A small protein that is to bind the thermophilic glucose-6-phosphate isomerase of the Rhizobium/Agrobacterium group must compete with water for a surface built from strands, helices and loops. Covering nonpolar groups pays only when the shapes match, and covering charged groups is costly unless they find new partners. The problem is to decide which side chain belongs where on a 65-residue minibinder.

The target sequence, which may represent one domain of the enzyme, is: MILNAMNWDTLKHEYGLDAKRLMPWATLKAPFEGAWCVVRPNSQTTRHAHSDRELFIGVEGEALVTVGDEVHRIRKGDFLAIPPAVEHHVENPNSVDFQMMSLWWDNDLASRYLEGENVSHG

The starting binder is: GYVDIRVDRDRRRPPSTLDVSGPEAPMEAYLAGLVARARGMSVVVRVPERDAEEVLRVLRRHGLL

Co-folded model of the target and the binder:
């Protein structure tokens, strides 16, 4: 099915946020994985690091993102790039949900895809 | 120096800015371009001059300029 519809009642709690992963999604061939993420009021995600590159895209509300030694506010329409192997976490000190799309990828696979190779995540 | 690359031409809205550099820059710019077009957003990708040629080539190849 080309529509991957949201069901707000079935988000999975992962790493301190509630998420809907984009994959598996049979009709999407992409060099990345991703999730719609909700950081609840007065909550924060676990701190972690990973080798995949990651991009946060603010959709609704605002939050604080710690990336290594830097703290950034992310709001609707903001893009925030997470470098590989750097600890990060998201904190929502506000009274309303913060919502974002998170996308992550292996850089070697992504580079091959961008050069026109028939590869995808999955 | 750096180069500012505007991905969406909707001048009625203030642009979001994304700083990208190094080996991640092409994929980050590509994703920003896809999201900007899908949402009707204006995005400026700021990239160091040394990375700009590759980022521009990727964006052109994928129809995002």
């Amino acid at each position: 099915m080309i529509l991957n519809a949201m069901n707000w009642d079935t988000l999975k709690h992962e790493y301190g946020l509630d998420a809907k992963r984009l994959m598996p999604w049979a009709t999407l061939k992409a060099p990345f994985e991703g999730a719609w993420c909700v950081v609840r009021p007065n909550s924060q995600t676990t701190r972690h690091a990973h080798s995949d590159r990651e991009l946060f895209i603010g959709v609704e509300g605002e939050a604080l993102v710690t990336v290594g030694d830097e703290v950034h506010r992310i709001r609707k329409g903001d893009f925030l790039a997470i470098p590989p192997a750097v600890e990060h976490h998201v904190e929502n000190p506000n009274s309303v949900d913060f919502q974002m799309m998170s996308l992550w990828w292996d850089n070697d696979l992504a580079s091959r895809y961008l050069e026109g190779e028939n590869v995808s995540h999955g | 120096g750096y180069v500012d690359i505007r991905v969406d031409r909707d001048r009625r809205r203030p642009p979001s800015t994304l700083d990208v550099s190094g080996p991640e820059a092409p994929m980050e710019a590509y994703l920003a371009g896809l999201v900007a077009r899908a949402r009707g957003m204006s995005v400026v990708v700021r990239v160091p001059e040394r990375d700009a040629e590759e980022v521009l080539r990727v964006l052109r190849r994928h129809g995002l300029l």

All structures and effects on binding described here come from structure prediction, not from laboratory measurement. Each mutant is made from the baseline, the best design up to that point, and compared with it. The first baseline is the starting binder, which cannot be placed on the target with confidence.

Carrying V35→Q in its first helix and H62→K in its second, the binder is predicted to be impaired relative to the baseline. One edit makes a nonpolar side chain polar, and the other replaces a ring with a flexible positive charge. Neither design has a reliable position on the target, so no contact explains the difference. Both edits are discarded.

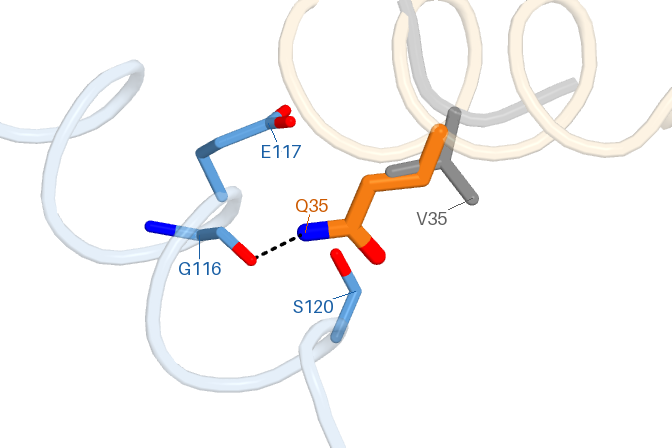
V35→Q near target residues G116, E117 and S120, with the old binder laid onto the new pose; close-ups show the old side chain in gray, the new one in orange and the target in blue. Throughout, dashed lines are the polar contacts of just the one model drawn; the text counts only contacts that most of the models share.

As for P26→A in the first helix and R61→D in the second, this mutant is expected to bind more loosely than the baseline. It loses proline's backbone constraint at one position and reverses the charge at the other. Its placement is again uncertain, leaving the cause open, and the starting binder remains the baseline.

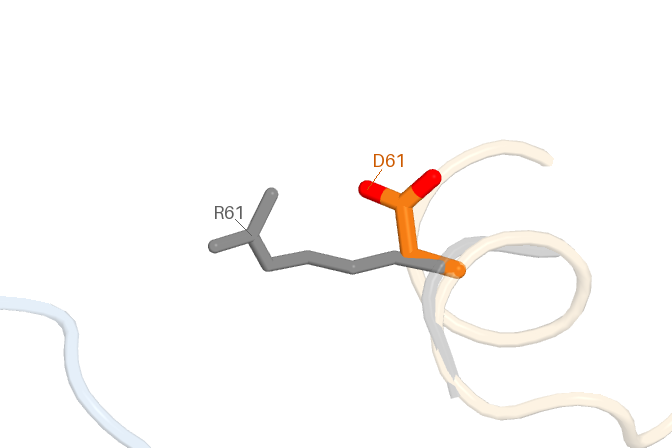
R61→D, with the old binder laid onto the new pose and no target residue close enough to be drawn.

For the mutant with P23→E and E24→D, where a loop enters the first helix, the predicted affinity improves. A defined complex now appears, in which the binder's E23 and D24 both form salt bridges with the target's R53, and D24 also rests against that side chain. Arginine's broad, positive guanidinium group can engage more than one carboxylate, so the acidic pair plausibly fixes the binder's orientation. The edits arrive together and share the credit, and both enter the baseline.

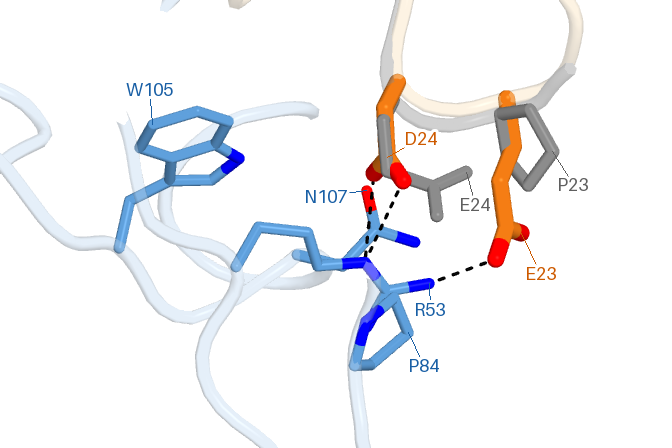
P23→E and E24→D with target residues R53, P84, W105 and N107.

The call for P26→M and L31→E, both in the first helix, is that predicted binding is down. In the baseline, P26 only grazes the target's L114, whereas L31 nestles among the target's F32, L55, L103 and W105. The mutant has no dependable pose. A carboxylate in those nonpolar surroundings would give up water without gaining a countercharge, which makes L31→E the likelier cause. The baseline stands.

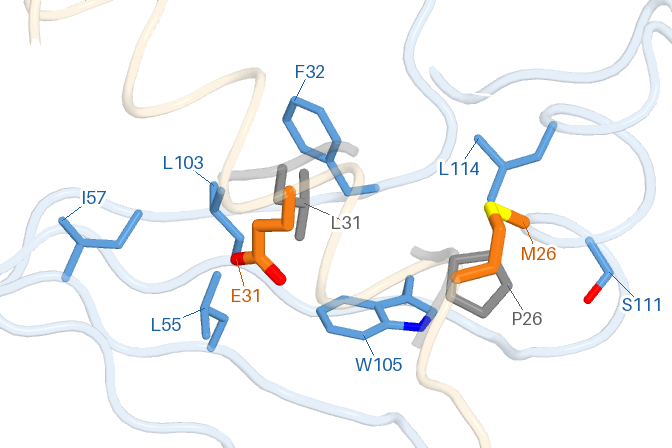
L31→E and P26→M laid onto the earlier pose, with target residues including F32, L55, L103, W105 and L114.

Were the binder to take on E28→G in the first helix and V43→A in the third strand, the computed result would be a loss of binding. The binder's E28 lies against the target's W105, and V43 brushes the target's F79. Both edits trim side chains that face aromatic rings, and glycine also tends to loosen a helix. Either effect could explain why the complex becomes ill defined. Neither edit is kept.

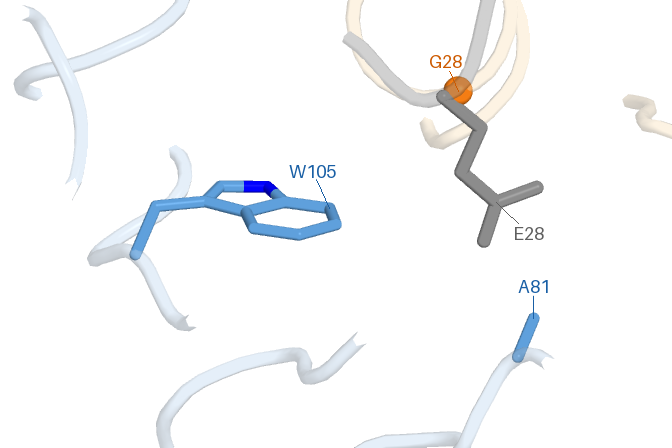
E28→G with target residues A81 and W105.

With E28→W and R61→Q, predicted binding comes out weaker than for the baseline. The binder can no longer be placed reliably, so the contacts of E28 with the target's W105 and of R61 with the target's E115 have no clear successors. Tryptophan may be too bulky for the space beside W105, and glutamine removes a positive charge next to an acidic residue. The baseline is retained.

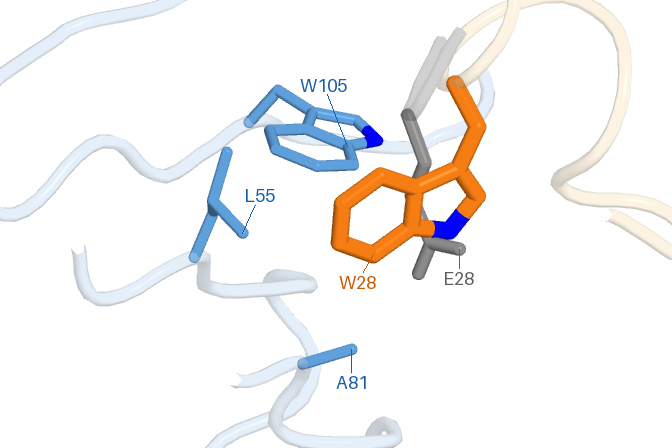
E28→W with target residues L55, A81 and W105.

Carrying L18→D in the second strand and Y30→N in the first helix, the binder is predicted to be severely impaired. In the baseline, L18 leans on the target's F79, while Y30 covers the target's P31 and L114. The mutant puts small polar groups at both nonpolar contacts and has no settled position. Lost hydrophobic burial is a likely reason, though the share of each edit is unknown. Both are dropped.

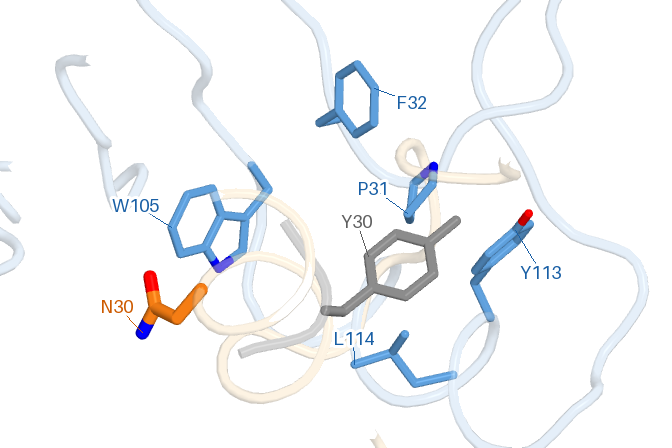
Y30→N laid onto the earlier pose, with target residues P31, F32, W105, Y113 and L114.

As for Y30→F and V35→F in the first helix, this mutant is expected to bind much as the baseline does. The binder's F30 keeps tyrosine's contact with the target's L114 but trades P31 for Y113. Its F35 retains valine's target partners, I57 and F79, and reaches F32 and L103 as well. Elsewhere, the binder's A32 meets the target's F79, while the binder's R61 leaves the target's E115. The tyrosine hydroxyl seems dispensable and position 35 can evidently hold a ring, but the wider contact brings no net gain, so the baseline is unchanged.

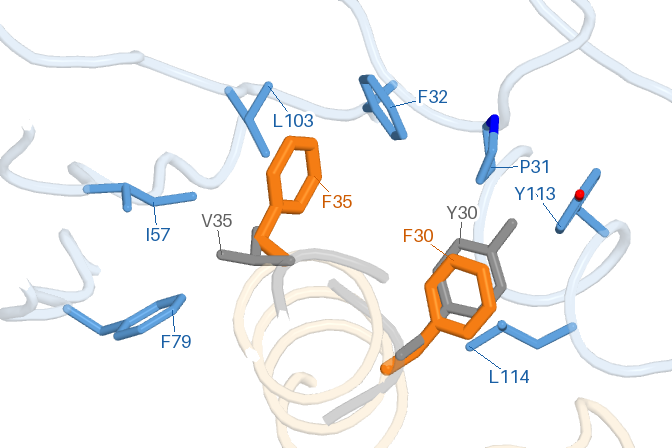
Y30→F and V35→F with target residues P31, F32, I57, F79, L103, Y113 and L114.

For the mutant with R61→Y and H62→Q, near the end of the second helix, the predicted affinity declines. In the baseline, R61 lies against the target's E115, while H62 rests on the target's Y113 and L114 and forms a hydrogen bond to the L114 backbone. The mutant's pose is uncertain. Tyrosine lacks arginine's charge, and glutamine, though able to form hydrogen bonds, lacks histidine's flat ring, so both may fit this patch less well. The edits are set aside.

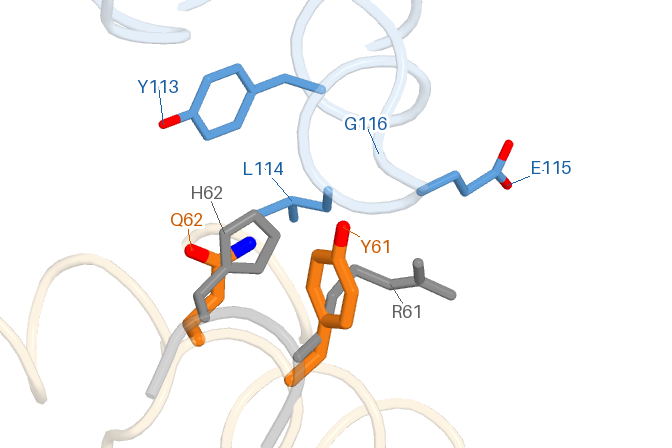
R61→Y and H62→Q with target residues Y113, L114, E115 and G116.

The call for M27→Y in the first helix and H62→M in the second is that predicted binding is sharply down. The binder's M27 fits among the target's P31, F32, W105, A110 and L114, where a flexible chain can probably adapt as a rigid ring cannot. Methionine at position 62, meanwhile, cannot donate a side-chain hydrogen bond to the target's L114 backbone. No reliable complex remains, and the baseline stays.

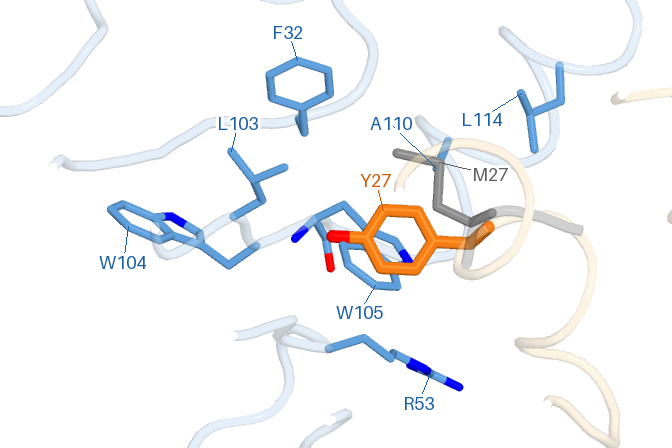
M27→Y laid onto the earlier pose, with target residues including F32, L103, W105, A110 and L114.

Were the binder to take on L18→E in the second strand and V58→S in the second helix, the expected result would be a loss of binding. The binder's L18 and V58 make nonpolar contacts with the target's F79 and L114, respectively. Both become polar, and the placement turns doubtful. As with aspartate earlier, an acid at position 18 seems a poor partner for a phenyl ring, although serine may contribute to the loss. Neither edit is adopted.

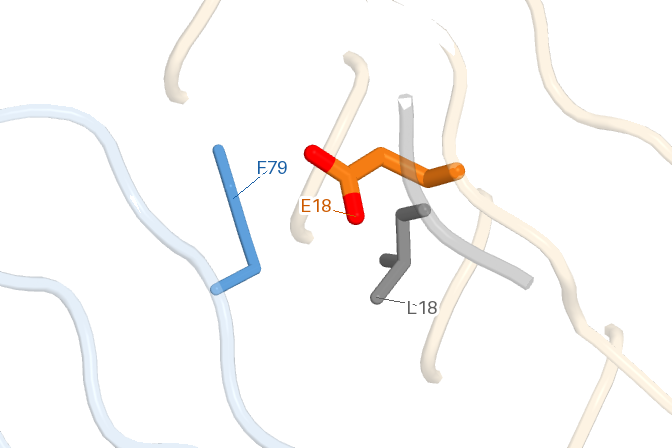
L18→E with target residue F79.

With D24→N and R61→E, predicted binding comes out far weaker than for the baseline. Asparagine keeps nearly the shape of the binder's D24 but cannot form its salt bridge with the target's R53. Glutamate at position 61 would bring a negative charge up to the target's E115. The pose is lost, plausibly because charge pairing suffers in both places, and the baseline holds.

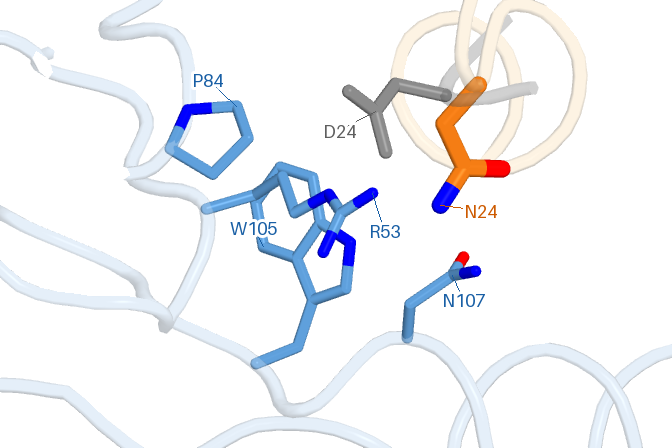
D24→N laid onto the earlier pose, with target residues R53, P84, W105 and N107.

Carrying E23→Y in the loop and L31→H in the first helix, the binder is predicted to be greatly impaired. Tyrosine gives up the salt bridge to the target's R53, and histidine brings a polar ring into leucine's place among the target's F32, L55, L103 and W105. Either could account for the lack of a well-defined complex. Both edits are rejected.

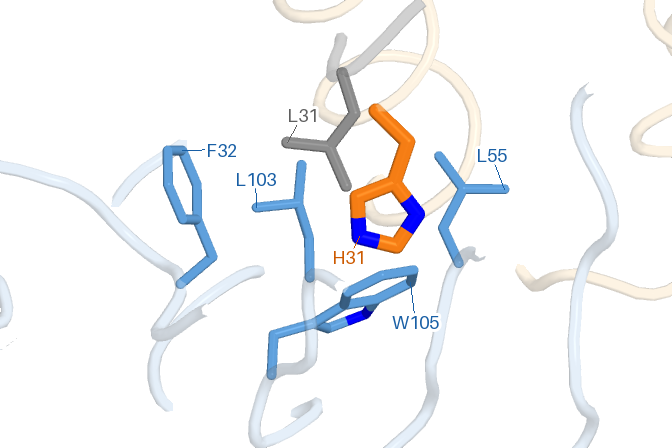
L31→H laid onto the earlier pose, with target residues F32, L55, L103 and W105.

As for E23→R and L31→F, this mutant is expected to bind much more loosely than the baseline. Arginine would turn the attraction to the target's R53 into repulsion. Phenylalanine keeps the binder's position 31 nonpolar, but it is larger and flatter than leucine and may not fit the same hollow. The binder finds no trustworthy position, and the charge reversal prevents any verdict on phenylalanine alone. The baseline is kept.

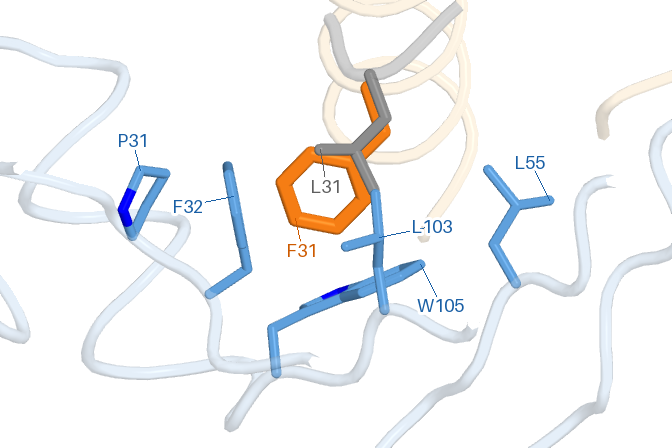
L31→F laid onto the earlier pose, with target residues P31, F32, L55, L103 and W105.

For the mutant with L18→F in the second strand and R39→M in the first helix, the predicted affinity improves greatly. Where the binder's L18 meets only the target's F79, F18 spreads across L55, F79 and A81. Where its R39 hardly reaches the target's V59, M39 settles against it. Both edits appear to bury more nonpolar surface, and the second also removes a charge from beside a hydrophobic residue. Their contributions cannot be separated, and both join the baseline.

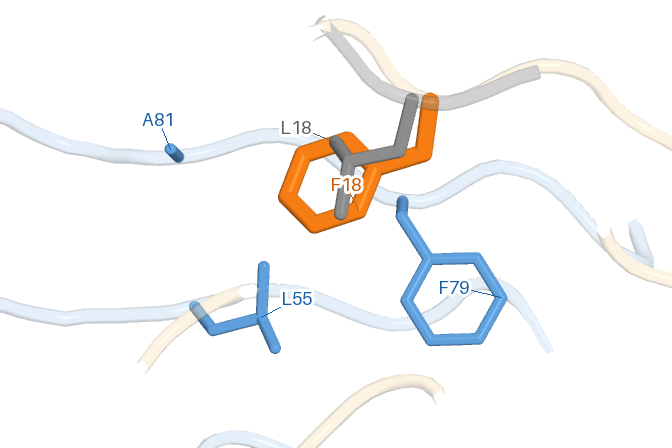
L18→F with target residues L55, F79 and A81.

The call for R13→E in a loop and E28→L in the first helix is that predicted binding is up. The binder's position 13 makes no lasting contact with the target in either form. Its L28 keeps glutamate's contact with the target's W105 and extends to L55 and A81, while the binder's R61 gains a hydrogen bond to the backbone of the target's E115. Leucine is the likelier source of the gain, though it is not tested alone. Together with the glycine and tryptophan mutants, this suggests a space suited to a medium-sized nonpolar side chain. Both edits are carried forward.

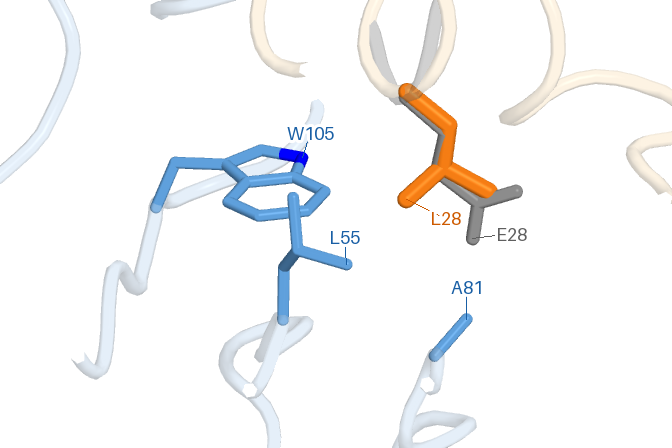
E28→L with target residues L55, A81 and W105.

This mutant is the best design overall. It combines R13→E, L18→F, P23→E, E24→D, E28→L and R39→M, has a confidently modelled interface, and is predicted to bind far better than the starting binder.

Its sequence is: GYVDIRVDRDRREPPSTFDVSGEDAPMLAYLAGLVARAMGMSVVVRVPERDAEEVLRVLRRHGLL

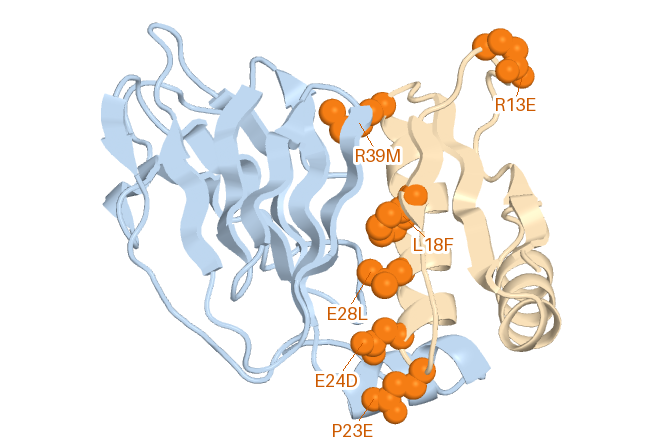
The whole final complex, with the target in pale blue, the binder in pale orange and the side chains that differ from the start as orange spheres.

The predictions favor a binder that covers the target's nonpolar face and pairs with the charges around it, although the paired edits leave each single preference an inference. The binder's first helix carries the center, with a flexible methionine at 27 and leucines at 28 and 31 around the target's W105, and an aromatic ring at 30 against Y113 and L114. On the target's strands, phenylalanine at binder position 18 covers L55, F79 and A81, valine or phenylalanine at 35 meets I57 and F79, and methionine at 39 meets W36 and V59. The binder's M41 and V43 add to the cover over the target's F79, and its S16 forms a hydrogen bond to the backbone of the target's G77.

Around this center, the models favor acids at binder positions 23 and 24 for the target's R53. In the binder's second helix, they favor a nonpolar residue at 58 and histidine at 62 against the target's L114, and arginine at 61 beside the target's E115, which also forms a salt bridge with the binder's R57. They count against polar or charged replacements at binder positions 18 and 31, loss of the ring at 30, and neutralizing or reversing the charges at 23, 24 and 61. Bulk also calls for care: a new ring accompanies a large predicted gain at position 18, but predicted losses at 27, 28 and 31.